The site on this target, an ASCH domain-containing protein, poses a problem of mixed chemistry. Its exposed aliphatic and aromatic side chains lie among charged ones, so a binder must cover the greasy surface without burying a charge unpaired. The binder here is a nanobody (VHH) of 121 residues.

Target sequence: MLIKLEVLEKIKSGEITLQFRRWRRRTVKAGGTLKTKVGVLQIGAITPIRAEDVTDTDARRAGFRDVADFLVWLDTMKQGELDRIEVSYKGE

Starting nanobody: EVQLVESGGGVVQPGGSLRLSCAASGFTFSDHSMSWVRQAPGKGPEWVSSILRTGGKKLYADSVKGRFTISRDNSKNTLYLQMNSLRPEDTALYYCARDFTFYYGNDDYYSSQGTLVTVSS

Here is the predicted structure of the unmutated complex.
């Protein structure tokens, strides 16, 4: 699971608490951890979701301005199953 | 080479209308979301509207809902913005963008140089 540095900093600060991914194969497990350049992330629940069911609240938790911004971003991605991934900062 | 060329800007009175066009080349137009972004003098960029790849879903900033209509013609590789009921606060440089988002770390979009819209009495 690749995360850009700017997003990692926002996860570390607690501003971002969700990630969305379209993937053929999950690269993290619910309850697992992810080593990154800013430290270790805690992976919470991983929930399959349809794009039409994403709320403004979830979009903002993931670092988007709103659902509209999220949908445009999602449209730039390859097609695939959409997962809603809870994330938090565990420590350095 | 990806190119986006916009046209249709100009000077209009409040309440007037303009139609902007953005001609795309160098990529498969139908595979990409398209957006209009504007920048008023002395301000940062403001997202205006986006249209998803097949033209089904259209998204608008609250400030332009009900007045602006985004559309695309994939057979002509062209993006449009119909602007009605124009206000002085709509005065800005308008540019089109491929795959534009404000999401952190997104740098995989292309944009045009812009066309000036001035709304003045």

Every structure and every effect on binding below is computed, not measured. Numbering is sequential along each chain and follows no antibody scheme. Each swap is made in the working design, the best nanobody so far, and judged against it.

## Design 1

Binder Ser33, in the first binding loop, grazes target Val72 and Asp75. What does S33M do?

The design underperforms in silico, and no reliable pose emerges. Methionine may be too long for the space beside the target helix.

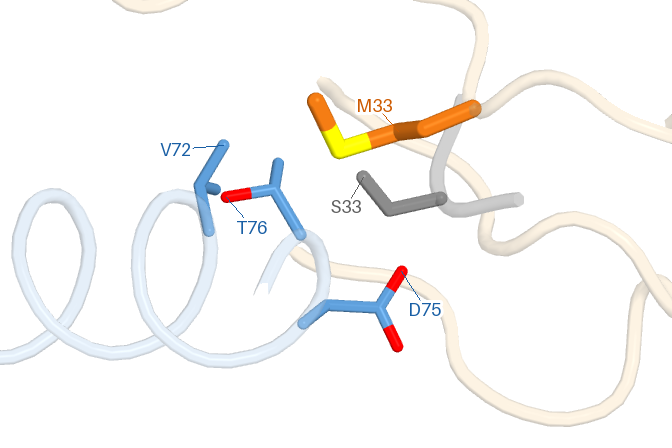
S33M, with the old side chain gray, the new one orange, and target Val72, Asp75 and Thr76 blue. Here and below, any dashes link polar atoms that lie close in one sampled model; some don't hold up in repeat predictions, and the text doesn't count them.

## Design 2

Binder Leu52 rests on target Val72 and Asp75, and binder Tyr103 on target Val7, Gly63, Phe64 and Trp73. How do L52H and Y103D fare together?

By the model, this nanobody is less likely to bind. Its placement is uncertain, but both swaps bring polar groups toward greasy surface, so either could be responsible.

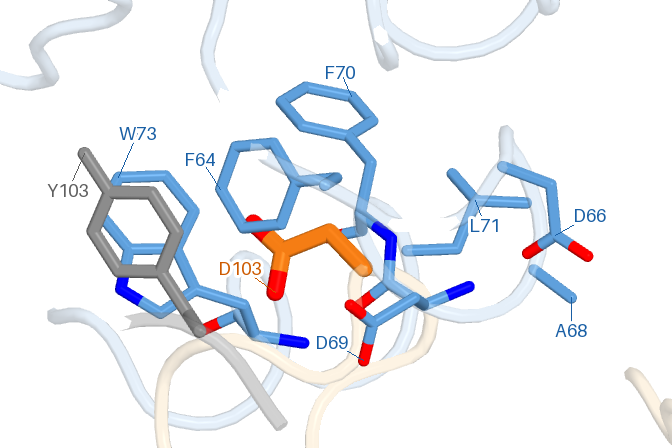
Y103D laid onto the earlier pose, near target Phe64, Asp69 and Trp73.

## Design 3

What if Y103N alone changes the third-loop ring that meets target Val7, Gly63, Phe64 and Trp73?

It underperforms in silico, with no dependable pose. A small amide probably cannot cover this hydrophobic patch as tyrosine does.

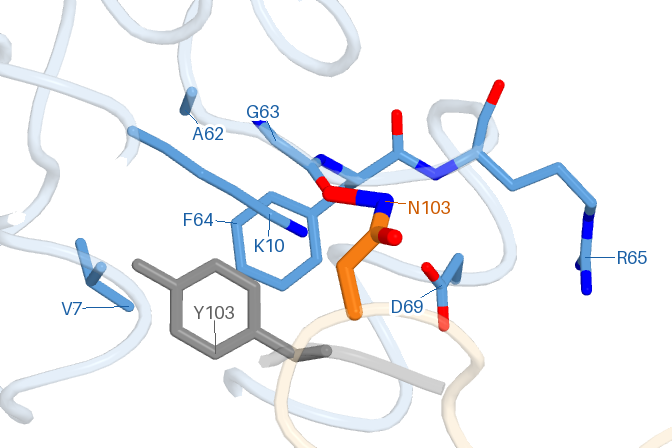
Y103N near target Val7, Gly63 and Phe64.

## Design 4

L52D replaces the leucine against target Val72 and Asp75, and D99Y the aspartate against target Thr76. What follows?

Binding becomes less likely, by the model, and the complex is poorly defined. The new aspartate may repel target Asp75, or the tyrosine may crowd target Thr76.

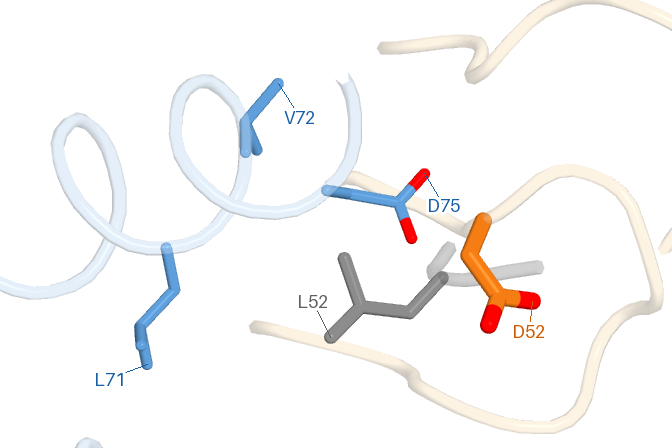
L52D beside target Leu71, Val72 and Asp75.

## Design 5

Binder Tyr104, in the third loop, lies against target Lys10, Ile16 and Gly63 and hydrogen-bonds to target Glu15. What does Y104P do?

It outperforms the start by a wide margin in silico and becomes the working design. Proline keeps the contacts with target Lys10 and Gly63 but gives up the other two. The contacts alone do not explain the gain; proline may stiffen the loop in a shape that suits the site.

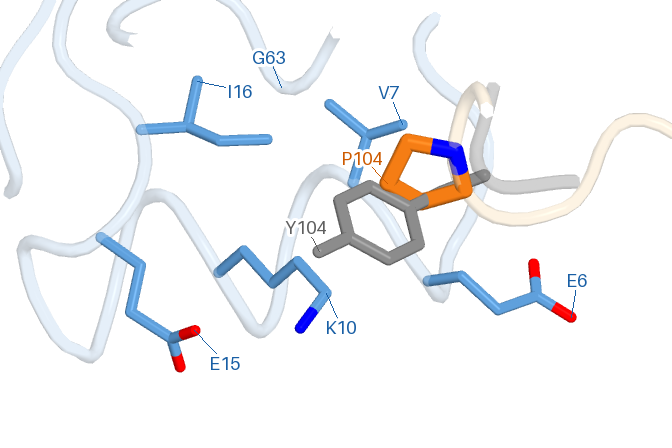
Y104P among target Lys10, Glu15, Ile16 and Gly63.

## Design 6

Binder Lys57 now only brushes target Leu71, as binder Asn106 does target Lys4. What comes of K57R with N106R?

The pair underperforms in silico. Binder Arg57 skims target Leu71, and binder Arg106 skims target Trp73. Binder Thr101 gains a hydrogen bond to target Asp69 but loses its packing against target Val72 and Trp73, and binder Tyr103 also leaves that tryptophan. The lost packing plausibly outweighs the new bond.

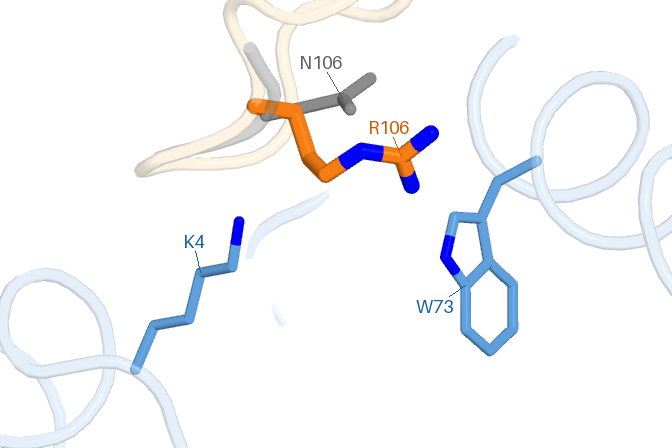
N106R near target Lys4 and Trp73.

## Design 7

Target Val72 and Asp75 meet binder Ser33 lightly and binder Leu52 closely. How do they take S33I with L52I?

The design is far less likely to bind, by the model, and has no trustworthy pose. Isoleucine branches next to the backbone, which could fit poorly at either position.

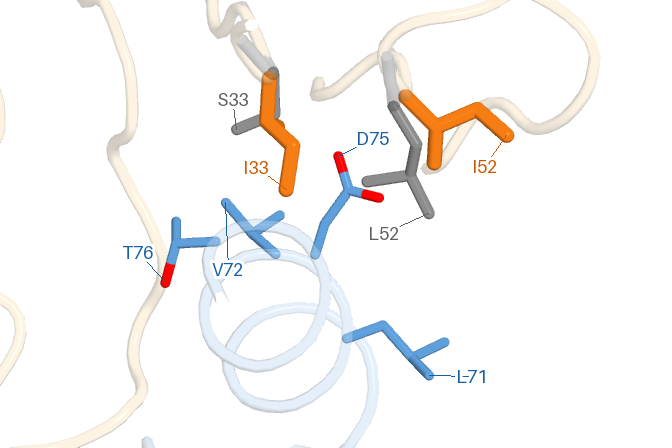
S33I and L52I laid onto the earlier pose, by target Val72, Asp75 and Thr76.

## Design 8

Binder Gly105 hydrogen-bonds through its backbone to target Lys4. What happens with G105R?

In silico it underperforms heavily, leaving no clear pose. The loop may need glycine's backbone freedom, or arginine may be repelled by the lysine.

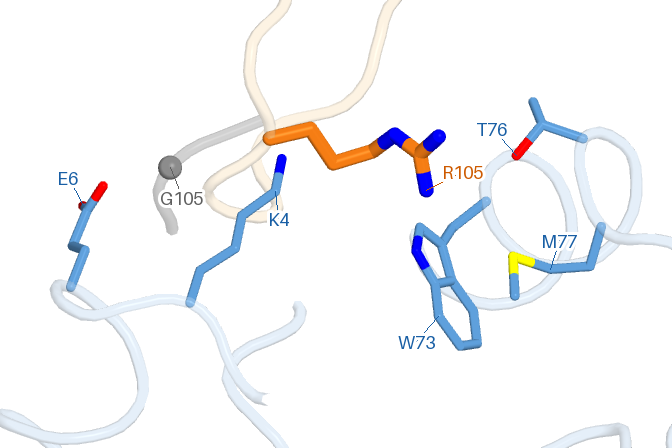
G105R near target Lys4, Glu6 and Trp73.

## Design 9

L52N and D99S put neutral polar groups where binder Leu52 meets target Val72 and Asp75 and binder Asp99 meets target Thr76. What is the result?

Binding is much less likely, by the model, and no pose is convincing. Losing leucine's hydrophobic fit is a plausible cause, though the serine may contribute.

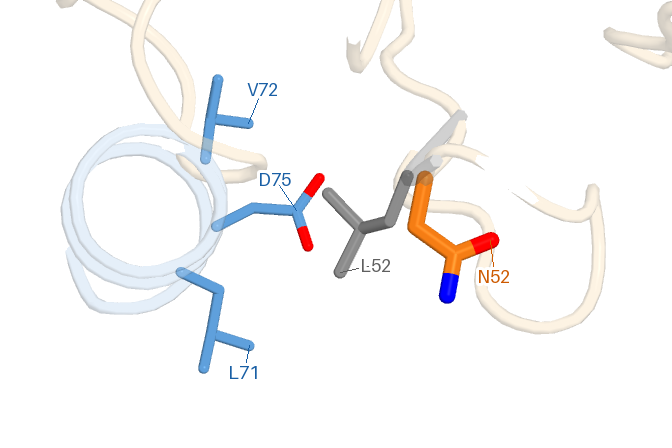
L52N laid onto the earlier pose, beside target Leu71, Val72 and Asp75.

## Design 10

Binder Ser50 and Phe100 each make glancing contact with target Val72. How does S50F with F100L fare?

It greatly underperforms in silico and cannot be placed reliably. A ring at position 50 may be too bulky, or the ring removed from position 100 may have supported the third loop.

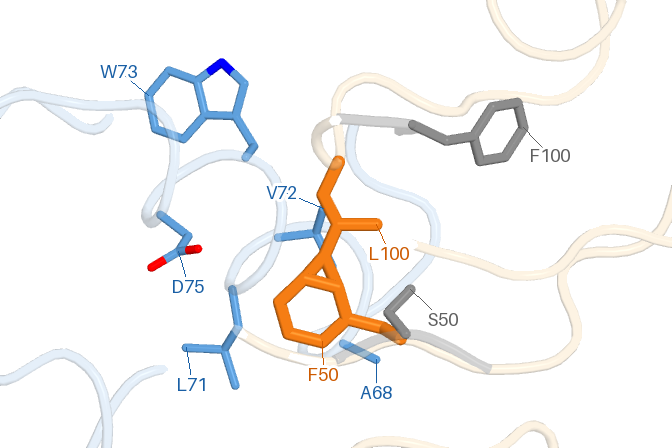
S50F and F100L laid onto the earlier pose, near target Ala68, Val72 and Trp73.

## Design 11

Binder Thr101 sits against target Val72 and Trp73. What does T101Y change?

The design is about as likely to bind, by the model, so the swap is not kept. Tyrosine holds both contacts. Binder Arg53 gains a hydrogen bond to the backbone of target Met77, and binder Thr54 one to target Asp75. However, the arginine's salt bridge goes, as does the packing of binder Tyr103 against target Trp73. The gains and losses seem to cancel.

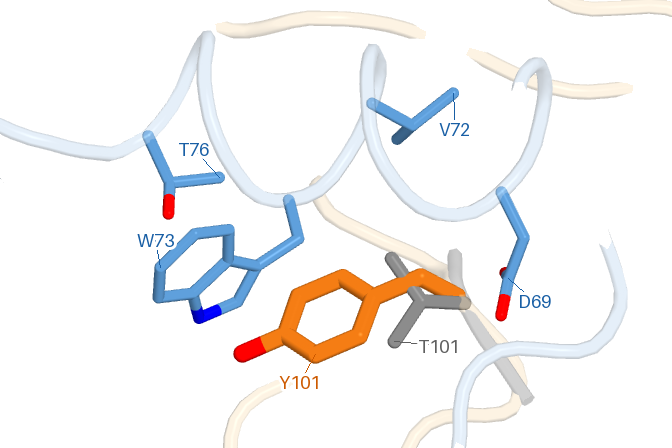
T101Y beside target Asp69, Val72 and Trp73.

## Design 12

Binder Arg53, in the second loop, holds target Asp75 through a salt bridge, hydrogen bonds and packing, while binder Asn106 grazes target Lys4. What do R53L and N106D do?

Together they underperform severely in silico, with no settled pose. Leucine cannot pair with an aspartate, a likely cost, although the two swaps are not separated.

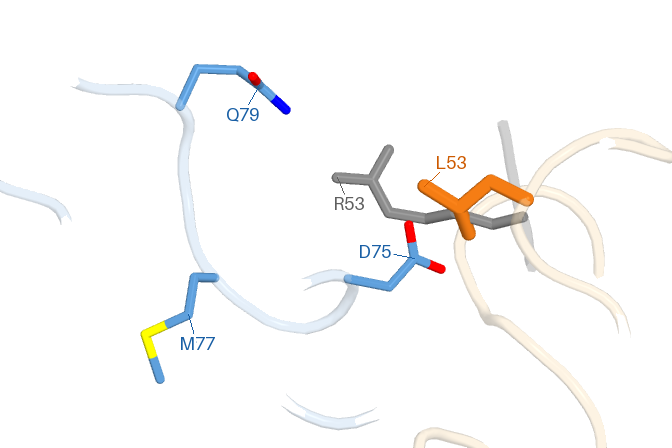
R53L laid onto the earlier pose, near target Asp75, Met77 and Gln79.

## Design 13

S33T and N106P alter light contacts, the first with target Val72 and Asp75 and the second with target Lys4. How does the pair do?

By the model, it is far less likely to bind, and its pose is unresolved. Threonine's branch may fit badly, or proline may bend the third loop unfavorably here.

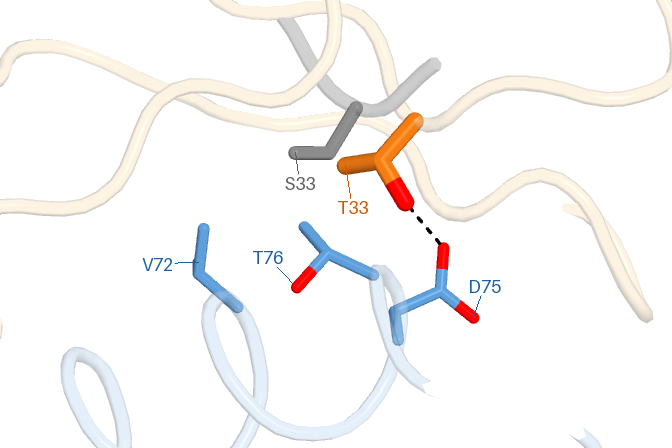
S33T beside target Val72, Asp75 and Thr76.

## Design 14

Binder Ser33 skims target Val72 and Asp75, and binder Thr101 leans on target Val72 and Trp73. What about S33P with T101S?

This pair outperforms the working design in silico, and both swaps are carried forward. Binder Pro33 nestles against target Val72, Asp75 and Thr76, while binder Ser101 only brushes target Asp69 and Trp73. Binder Arg53 adds a hydrogen bond to the backbone of target Met77. Proline's compact ring may fill the gap neatly, but neither swap can be credited alone.

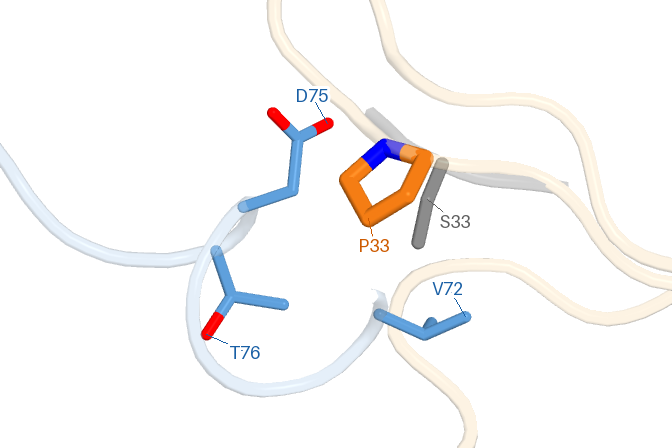
S33P beside target Val72, Asp75 and Thr76.

## Design 15

Binder Arg53 engages target Asp75 and Met77. Binder Tyr103 covers target Val7, Phe64 and Trp73 and now hydrogen-bonds to target Gln19. What follows from R53A with Y103F?

The nanobody becomes much less likely to bind, by the model, and lacks a credible pose. Alanine removes the charge and phenylalanine the hydroxyl, and either loss could matter.

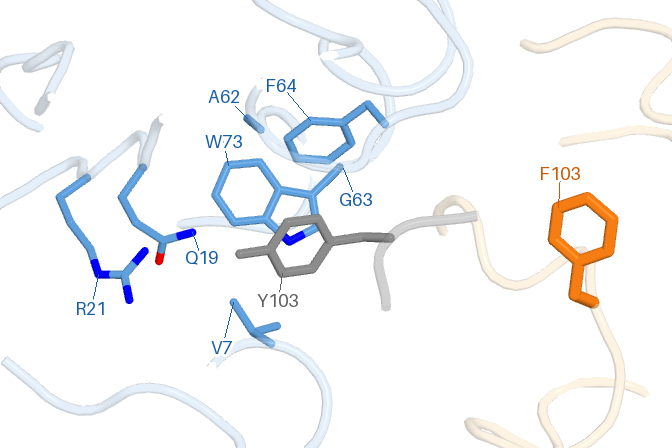
Y103F laid onto the earlier pose, among target Val7, Gln19, Phe64 and Trp73.

## Design 16

Binder Asp108, late in the third loop, scarcely reaches target Lys4. What does D108N do?

It strongly outperforms in silico and joins the working design. The asparagine has no lasting target contact, but binder Ser50 now presses on target Val72 and binder Ser101 hydrogen-bonds to target Asp69. The effect appears indirect, perhaps because removing the charge lets the loop settle differently.

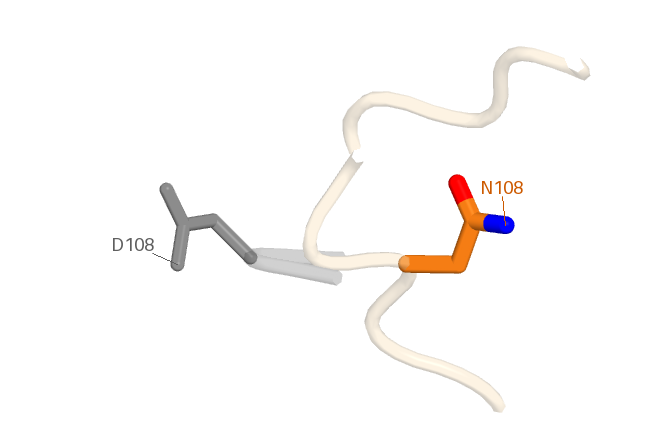
D108N, with the old binder laid onto the new pose and no target residue near enough to draw.

## Design 17

Binder Pro33 lies against target Val72, Asp75 and Thr76. How does P33I compare?

It underperforms by a large margin in silico. Isoleucine keeps target Val72 and Asp75 but misses Thr76. Binder Ser50, Arg53 and Asp99 also lose their holds on target Val72, Met77 and Thr76, respectively. The bulkier side chain probably nudges the surfaces apart.

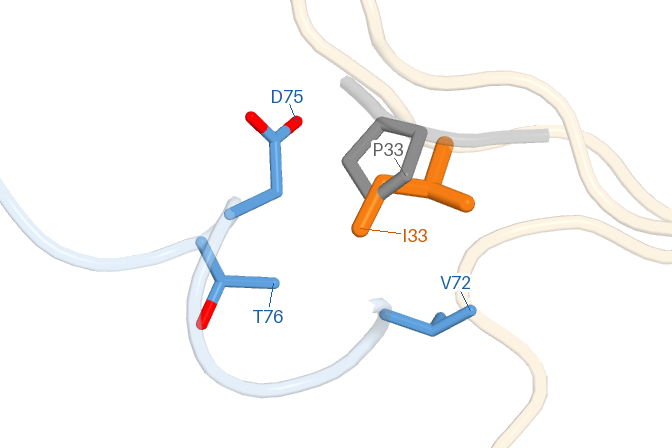
P33I beside target Val72, Asp75 and Thr76.

## Design 18

Binder Ser50 and Leu52 both rest on target Val72, and the leucine also on target Asp75. What comes of S50R with L52I?

Binding is far less likely, by the model. Arginine still meets target Val72, but isoleucine retains only target Asp75. Binder Arg53 loses its bond to target Met77, and binder Ser101 its packing against target Trp73. Crowding at position 50, the altered shape at 52, or both may be the cause.

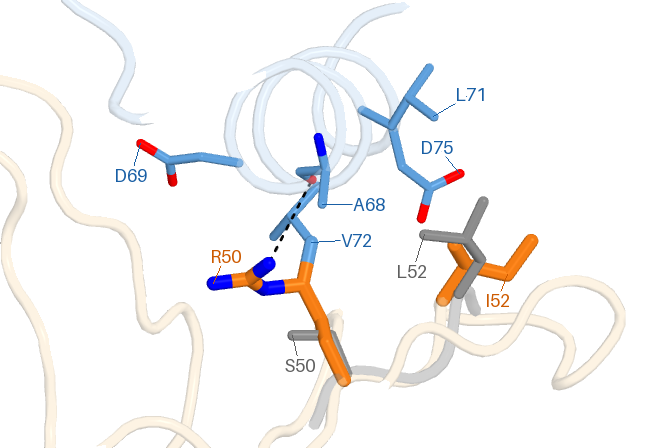
S50R and L52I near target Leu71, Val72 and Asp75.

## What the predictions favor

The best overall is design 16, which carries S33P, T101S, Y104P and D108N. By the model, it is far more likely to bind than the start, and its interface is predicted with confidence.

Final nanobody: EVQLVESGGGVVQPGGSLRLSCAASGFTFSDHPMSWVRQAPGKGPEWVSSILRTGGKKLYADSVKGRFTISRDNSKNTLYLQMNSLRPEDTALYYCARDFSFYPGNDNYYSSQGTLVTVSS

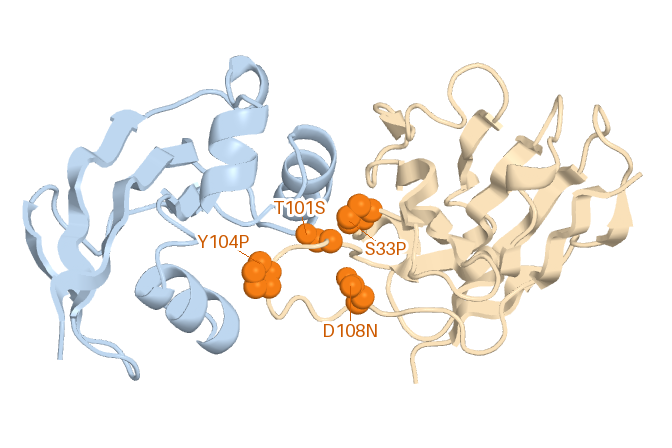
The final complex, with the target pale blue, the binder pale orange and side chains that differ from the start as orange spheres.

The predictions favor a close fit along the target helix bearing Val72, Asp75 and Thr76. On the binder, that means a compact proline at 33, a small serine at 50, leucine at 52, aspartate at 99, and arginine at 53 to pair with target Asp75. Binder Ser101 and the backbone of Phe102 hydrogen-bond to target Asp69, though position 101 tolerates some variety. Binder Trp47 extends the interface to target Arg65, and binder Leu59 to target Ala68 and Leu71.

In the binder's third loop, they favor tyrosine at 103, with its ring on target Val7, Phe64 and Trp73 and a hydrogen bond to target Gln19. Proline is preferred at 104, glycine at 105 and a neutral amide at 108.

Single swaps argue against long or branched side chains at binder position 33, a small polar one at 103 and arginine at 105. Paired swaps suggest, less firmly, avoiding bulk at 50, polar or beta-branched residues at 52, and the loss of arginine at 53.